# Side-chain mutations in a minibinder directed at a bacterial FHA domain

The starting design was an 81-residue helical minibinder, modelled against a bacterial FHA domain-containing protein. All structures were predicted, and every effect on binding was a computational judgement of the modelled interface, not a measurement.

Target sequence: MMDEGPLNEAQSVNAAKSSSRRIGRFVIEIMNGPEDGRIIECREFPITIGRASDNIVHLPYDHLISRHHATIEREGDSLTLTDLKSTNGTFFREHKVQGQVAIDLNKLLRVGATLLTVRLRSVKG

Starting binder sequence: MSEIARSILNIAREIFRRFLELLRSGASPEELREFRRELERKMAEVARLGVTDDDEVKRAFLVFRAVYRLVRPILRRLLRR

The predicted pose of the binder on its target:
């Protein structure tokens, strides 16, 4: 509650941007299909996923993905995957995501027909 | 090893063995197209199985993916002829 106190909105926005830069080592790797192996650097949250070009993870060749399909947000040390009422679903741990679910790094998830992971950037490859 | 992980690894091994046989035998374009369709069906099946929290299954998926990524570009090149 007191975290909102004396900081003005501009300072809160700047703090959020600083936090995004500190987590800018996250990447999304596409794990199947015509874009298999594509790495998307994610410098801020939420990570947006969909067929429309304004998504951070832009998947124009997936015929089953919605324009604005899903997001991944960070809360502390947790990542939360949210399905945006997609037509063909978002899947994690063999379950269709209803609303949102916590996810882990290096675990596969599916949006539309596309399989992907969230990873920390690796220099070793 | 989990039954699912073993199944994925068996699929990967079979796909690679069949691919090498097609190359050695000088497979026709029709045979190569049929194999490409089978490869994509297997990737779709394996991808669905890989959405799991079982690390053995995920690792097995990665082995299949390595085979898939090796085989698919070569098939595309062969079929451009």
């Amino acid at each position: 509650m007191m975290d909102e106190g004396p900081l003005n909105e501009a300072q809160s926005v700047n703090a959020a941007k600083s936090s995004s830069r500190r987590i800018g080592r996250f990447v999304i790797e596409i794990m199947n299909g015509p874009e298999d192996g594509r790495i998307i650097e994610c410098r801020e949250f939420p990570i947006t996923i969909g067929r429309a070009s304004d998504n951070i993870v832009h998947l124009p060749y997936d015929h089953l993905i919605s324009r604005h399909h899903a997001t991944i947000e960070r809360e502390g040390d947790s990542l939360t995957l949210t399905d945006l009422k997609s037509t063909n679903g978002t899947f994690f741990r063999e379950h269709k995501v209803q609303g949102q679910v916590a996810i882990d790094l290096n675990k596969l998830l599916r949006v539309g027909a596309t399989l992907l992971t969230v990873r920390l950037r690796s220099v070793k490859g | 090893m989990s039954e699912i992980a073993r199944s994925i690894l068996n699929i990967a091994r079979e796909i690679f063995r069949r691919f090498l046989e097609l190359l050695r035998s000088g497979a026709s374009p029709e045979e190569l197209r049929e194999f490409r369709r089978e490869l994509e069906r297997k990737m779709a099946e394996v991808a669905r199985l890989g959405v799991t929290d079982d690390d053995e299954v995920k690792r097995a998926f990665l082995v299949f993916r390595a085979v898939y990524r090796l085989v698919r570009p070569i098939l595309r090149r062969l079929l451009r002829r």

The binder presented its second and third helices to the target. From helix 2, Met43 and Ala47 rested on target Asn32 and Leu115, while Val51 lay against target Phe91, Phe92 and Leu109. The connecting loop touched target Arg93 and Glu94. From helix 3, Phe61 met target Met31, Leu108 and Leu115, and Arg65 and Arg69 formed salt bridges with target Asp36. Each mutant was made from, and compared with, the best design so far, termed the parent.

## 1. Tyrosine 68 to glutamate

Bearing the tyrosine 68 to glutamate mutation, the binder was predicted to bind less strongly. Tyr68, on helix 3, had only grazed target Gly33 and Asp36, yet the mutant could not be placed reliably. A carboxylate near Asp36 may have been repelled.

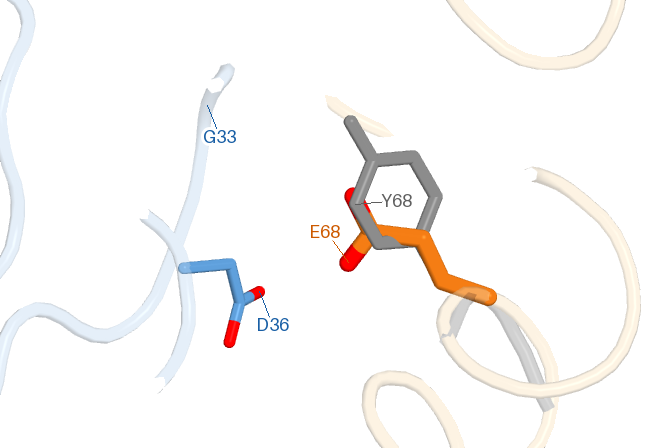
Tyrosine 68 to glutamate, overlaid on the parent pose near target Gly33 and Asp36, with the old side chain gray, the new one orange and target residues blue. Throughout, dashed lines are the polar contacts of just the one model drawn; some don't hold up in repeat predictions, and the text doesn't count them.

## 2. Methionine 43 to isoleucine

The methionine 43 to isoleucine mutant behaved in the model much like the parent, which was retained. The shorter, branched side chain lost its contact with target Asn32, while binder Tyr68 gained a hydrogen bond to target Asp36, perhaps in compensation.

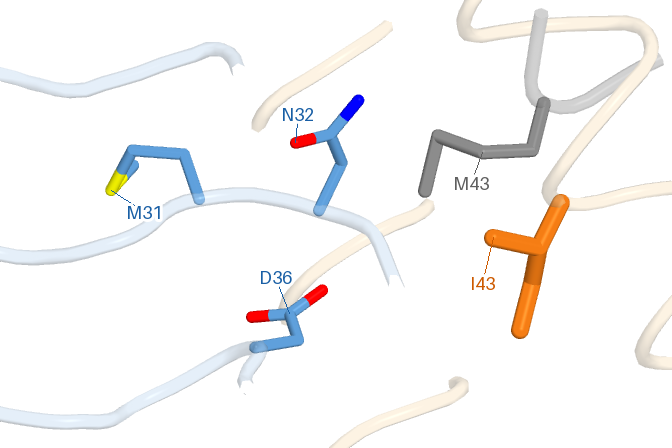
Methionine 43 to isoleucine, with target Met31, Asn32 and Asp36.

## 3. Methionine 43 to tryptophan

After mutation of methionine 43 to tryptophan, predicted binding improved, and this mutant became the parent. Tryptophan kept the contact with target Asn32, possibly offering it a broader surface. Binder Ala47 now reached Asn32 as well, although Arg65 no longer packed against target Asp36.

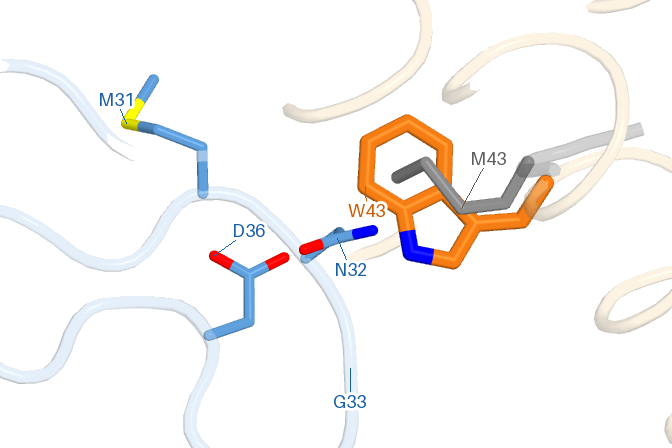
Methionine 43 to tryptophan, with target Met31, Asn32, Gly33 and Asp36.

## 4. Valine 51 to methionine

With valine 51 changed to methionine, the binder was expected to bind far less strongly. Val51, at the end of helix 2, had nestled against target Phe91, Phe92, Leu109 and Arg110, its backbone hydrogen-bonded to that of Glu94. No dependable pose emerged for the mutant, suggesting that this arrangement left little room for a longer side chain.

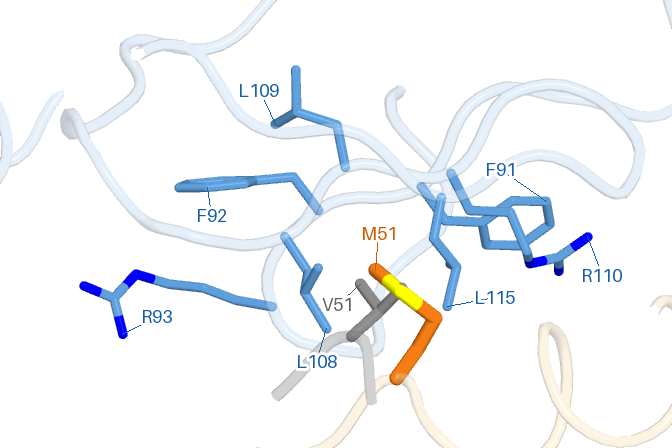
Valine 51 to methionine, with target Phe91, Phe92, Leu109 and Arg110 among the surrounding residues.

## 5. Mutations at positions 40, 43 and 64

The mutant combining glutamate 40 to phenylalanine, tryptophan 43 to methionine and phenylalanine 64 to tyrosine was modelled as an improved binder and became the parent. The pose shifted. Whereas Glu40 had made no lasting contact, Phe40 lay against target Asp62, His63, Leu64 and Ala113. The restored Met43 spread across target Asn32, Gly33, Pro34, Ala113 and Thr114, and position 64 remained out of contact.

Binder Ala47 left target Asn32 for Ala113 and Arg110, gaining a backbone hydrogen bond to the latter, while Val51 withdrew from target Phe91 and Phe92. The aromatic ring plausibly offered a new anchor, but this mutant alone could not separate the three mutations.

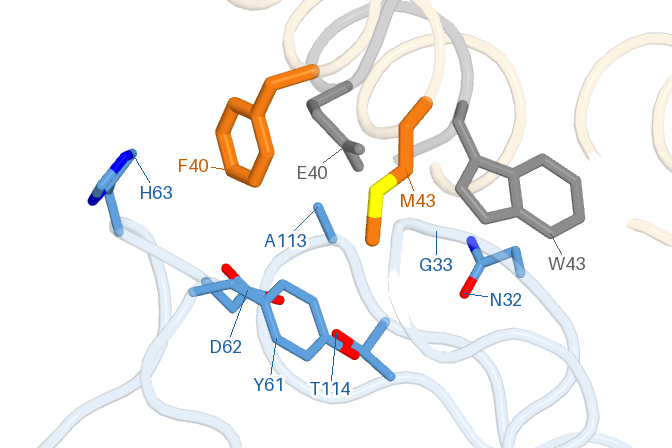
Tryptophan 43 to methionine and glutamate 40 to phenylalanine, with the old binder overlaid on the new pose near target Asn32, Asp62, His63 and Ala113.

## 6. Mutations at positions 40, 47 and 48

Following phenylalanine 40 to leucine, alanine 47 to lysine and arginine 48 to alanine, computed binding deteriorated sharply. No reliable pose remained. The Phe40 ring was gone, and a long cation replaced Ala47, which had fitted against target Arg110, Ala113 and Leu115. Arg48 had only brushed Arg110. Lost packing or crowding could each have contributed.

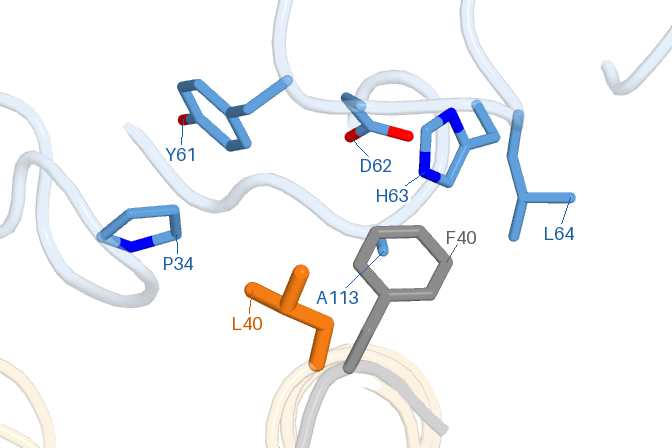
Phenylalanine 40 to leucine, overlaid on the parent pose near target Asp62, His63, Leu64 and Ala113.

## 7. Aspartate 53 to serine

Carrying aspartate 53 to serine, the binder was predicted to bind much less strongly. In this parent, Asp53 of the binder loop formed a salt bridge with target Lys107. Neutral serine could not supply that pairing, which may explain why the mutant found no settled position.

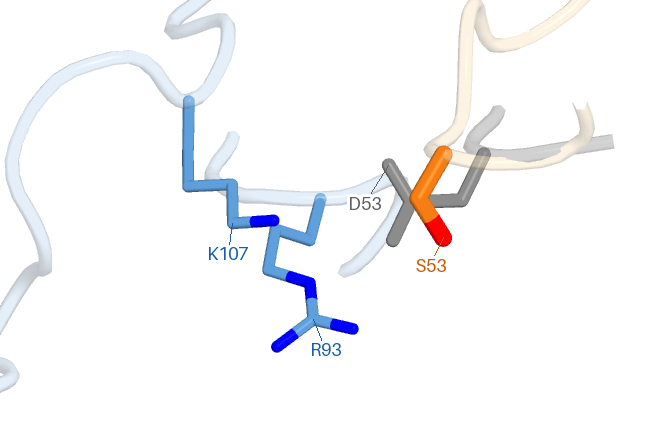
Aspartate 53 to serine, with target Arg93 and Lys107.

## 8. Mutations at positions 40, 47 and 68

The mutant with phenylalanine 40 to methionine, alanine 47 to asparagine and tyrosine 68 to asparagine was modelled as a severely compromised binder. Its placement was uncertain. It lacked both the Phe40 ring and the Tyr68 ring that had covered target Gly33, and it carried a polar amide where Ala47 had met target Ala113 and Leu115. No single mutation could be blamed.

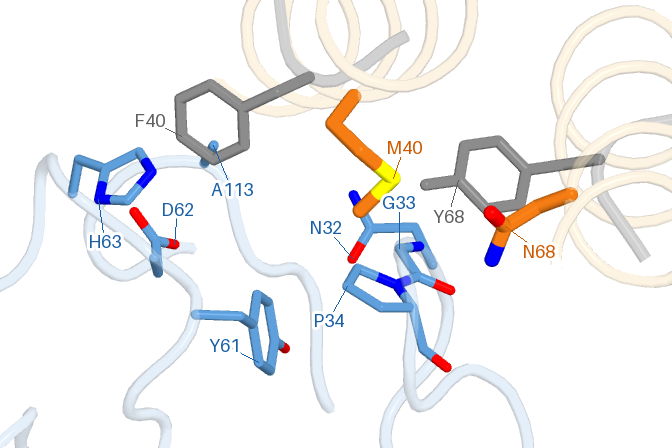
Phenylalanine 40 to methionine and tyrosine 68 to asparagine, overlaid on the parent pose near target Gly33, Asp62, His63 and Ala113.

## 9. Phenylalanine 40 to isoleucine

After phenylalanine 40 to isoleucine, predicted binding fell steeply. No credible pose was obtained. Isoleucine is hydrophobic but short and branched, and probably could not cover target Asp62, His63, Leu64 and Ala113 as the flat ring had.

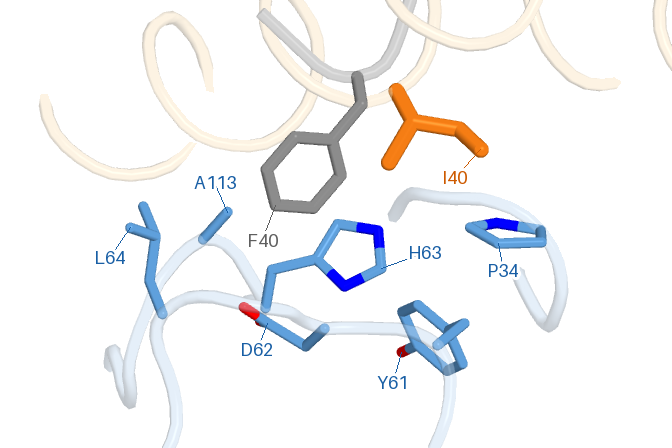
Phenylalanine 40 to isoleucine, overlaid on the parent pose near target Asp62, His63, Leu64 and Ala113.

## 10. Phenylalanine 40 to glutamine

Bearing phenylalanine 40 to glutamine, the binder was expected to bind less strongly. The polar side chain made no persistent contact, and binder Met43 lost target Ala113 and Thr114. Binder Val51 regained target Phe91, Arg110 and the backbone bond to Glu94, apparently without making up the loss.

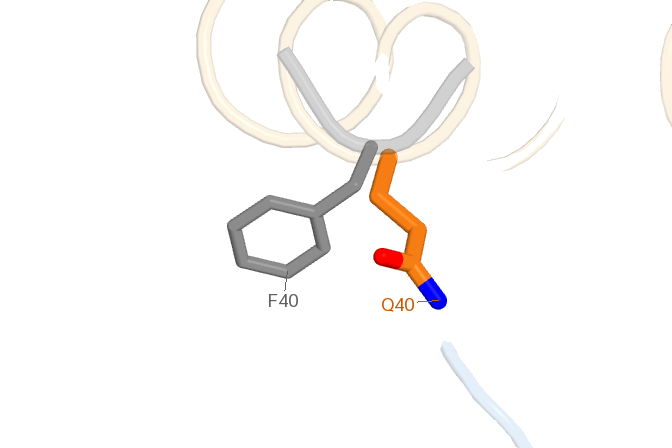
Phenylalanine 40 to glutamine, with the old binder overlaid on the new pose and no target residue near enough to draw.

## 11. Phenylalanine 40 to leucine

The phenylalanine 40 to leucine mutant behaved computationally as a much poorer binder. The contacts around target His63 and Leu64 gave way to an unresolved pose. This mutation alone thus sufficed for a loss like that of mutant 6. Since leucine suits helices well, the missing ring was a likelier cause than helix disruption.

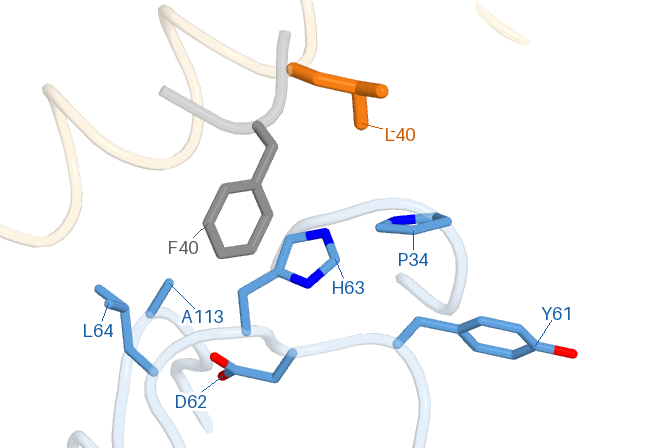
Phenylalanine 40 to leucine, with target Asp62, His63, Leu64 and Ala113.

## 12. Tyrosine 68 to glutamate in the later parent

When tyrosine 68 was again mutated to glutamate, modelled binding deteriorated greatly. Tyr68 now packed on target Gly33, and the mutant could not be docked with confidence. Glycine leaves the backbone exposed for a ring to lie on, whereas glutamate presumably covered it poorly and brought negative charge near target Asp36.

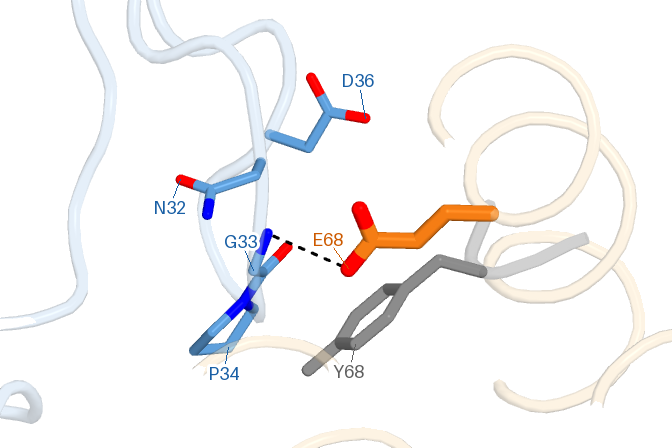
Tyrosine 68 to glutamate, with target Asn32, Gly33, Pro34 and Asp36.

## 13. Phenylalanine 40 to histidine

With phenylalanine 40 changed to histidine, the binder was predicted to bind less strongly. His40 held no stable contact, and binder Met43 lost target Pro34, Ala113 and Thr114. A smaller, more polar ring seemed unable to keep this stretch of helix 2 seated.

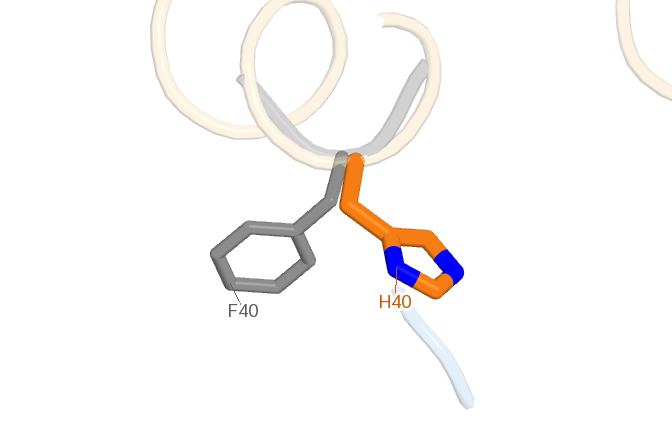
Phenylalanine 40 to histidine, with the old binder overlaid on the new pose and no target residue within drawing range.

## 14. Phenylalanine 61 to methionine

The phenylalanine 61 to methionine mutant was modelled as a badly compromised binder. Phe61, on helix 3, had rested on target Leu115, and its replacement left no trustworthy pose. The rigid ring may also have braced the binder's helices, since its limited target contact hardly explained so large an effect.

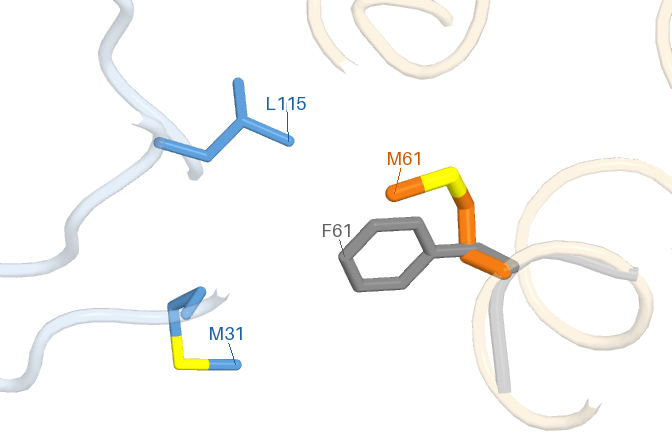
Phenylalanine 61 to methionine, overlaid on the parent pose near target Met31 and Leu115.

## 15. Phenylalanine 40 to lysine

After phenylalanine 40 to lysine, computed binding worsened considerably. Lys40 formed no lasting contact, even with acidic target Asp62, and binder Met43 lost target Pro34 and Thr114. Binder Phe61 gained target Leu108, but charge appeared to be no substitute for aromatic packing at position 40.

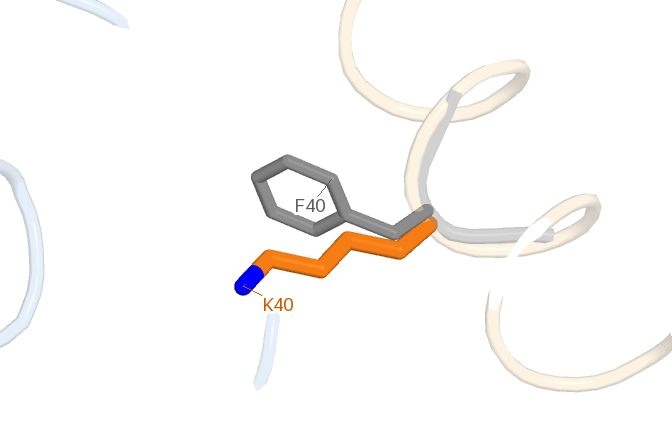
Phenylalanine 40 to lysine, with the old binder overlaid on the new pose and no target residue close enough to show.

## 16. Valine 51 to methionine in the later parent

Bearing valine 51 to methionine, the binder was now predicted to bind far more strongly, and it became the parent. Val51 had touched only target Leu108, whereas Met51 reached Phe91, Phe92, Leu109 and Arg110. Binder Thr52 gained a hydrogen bond to target Glu94. Against this, Met43 lost target Thr114, Ala47 its bond to target Arg110, and Arg69 its packing on target Asp36.

The same mutation had been strongly disfavored in mutant 4, where valine already reached this patch. The intervening shift in pose had probably opened a gap that the longer side chain could fill.

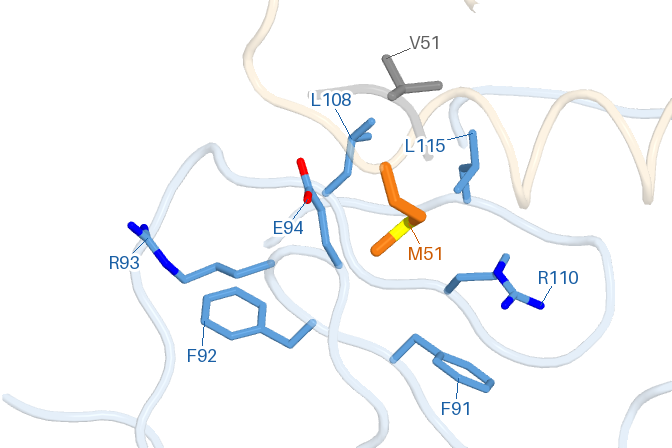
Valine 51 to methionine, with target Phe91, Phe92, Glu94, Leu108 and Arg110 among its neighbors.

## 17. Phenylalanine 40 to glutamate

The phenylalanine 40 to glutamate mutant behaved in the model as a far weaker binder. Restoring the starting residue left no convincing pose, even with Met51 present. In this arrangement it would both remove the ring's packing and bring a negative charge toward target Asp62.

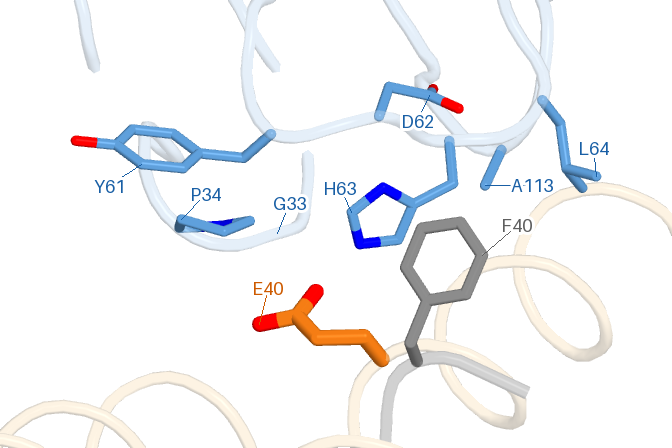
Phenylalanine 40 to glutamate, overlaid on the parent pose near target Asp62, His63, Leu64 and Ala113.

## 18. Threonine 52 to isoleucine

Following threonine 52 to isoleucine, predicted binding deteriorated markedly. The loop residue still touched target Glu94 but no longer hydrogen-bonded to it, suggesting that the threonine hydroxyl mattered. Binder Ala47 also lost target Ala113. New packing of Met51 on target Leu115 and of Arg69 on target Asp36 did not compensate.

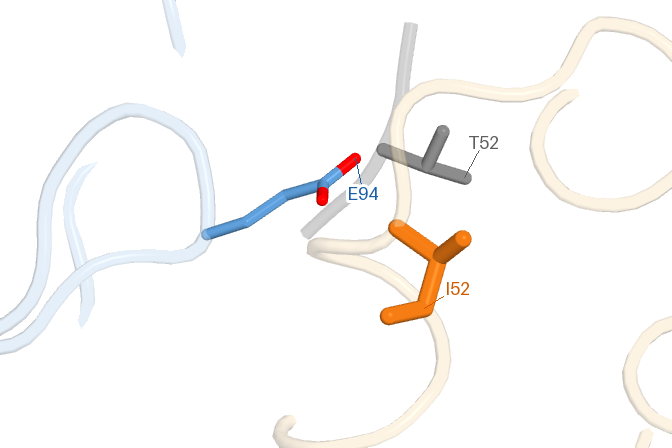
Threonine 52 to isoleucine, with target Glu94.

## 19. Arginine 72 to tyrosine

Carrying arginine 72 to tyrosine, the binder was expected to bind more strongly, and the mutation was kept. Arg72, on helix 3, had packed on target Pro34 and hydrogen-bonded to its backbone. Tyr72 retained only the packing, but aromatic rings stack well on proline, which may have outweighed the lost bond. Binder Arg69 recovered its packing on target Asp36, while Met51 lost target Leu109.

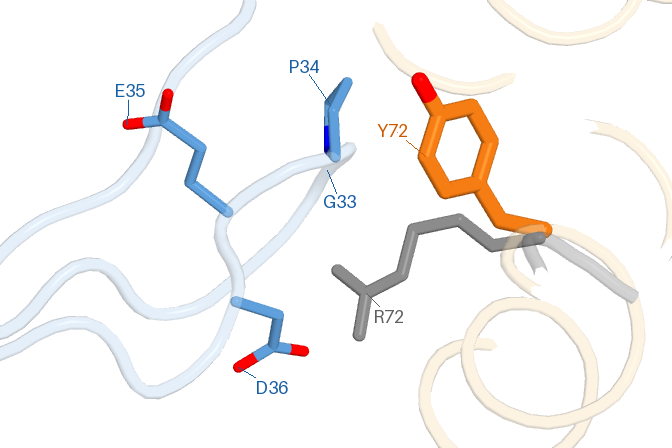
Arginine 72 to tyrosine, with target Gly33, Pro34, Glu35 and Asp36.

## The final design and the preferences of the target

Mutant 19 was the best design overall, with a confidently modelled interface and far better predicted binding than the starting design.

Final binder sequence: MSEIARSILNIAREIFRRFLELLRSGASPEELREFRRELFRKMAEVARLGMTDDDEVKRAFLVYRAVYRLVYPILRRLLRR

It differed from the start by glutamate 40 to phenylalanine, valine 51 to methionine, phenylalanine 64 to tyrosine and arginine 72 to tyrosine. Tyr64 made no steady target contact and was never tested alone.

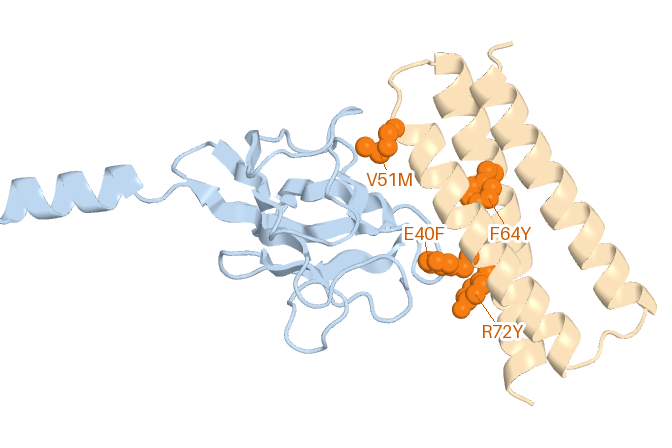
The final complex, with the target pale blue, the binder pale orange and side chains differing from the start as orange spheres.

On helix 2, the predictions favored a large, nonpolar ring at position 40, against target Asp62, His63, Leu64 and Ala113. They favored methionine at 51, against target Phe91, Phe92 and Arg110, but only after the pose had shifted. Between these anchors, Met43 covered target Gly33, Pro34 and Ala113, and the small Ala44 and Ala47 sat close to Ala113. Larger residues at 47 were tried only alongside other mutations.

In the loop, the predictions favored a hydrogen-bonding threonine at 52, facing target Glu94. Aspartate was preferred to serine at 53, although in the final model it lay near the like charge of Glu94 and had lost its salt bridge to target Lys107. On helix 3, they favored aromatic residues, with Phe61 on target Leu115 and Tyr68 and Tyr72 over the target's Gly33–Pro34 loop. Arg65 and Arg69, never mutated, paired with target Asp36.

The changes to avoid, according to the predictions, were aliphatic, polar or charged replacements for Phe40, loss of the ring at 61, an acid at 68, and removal of the hydroxyl at 52 or the carboxylate at 53.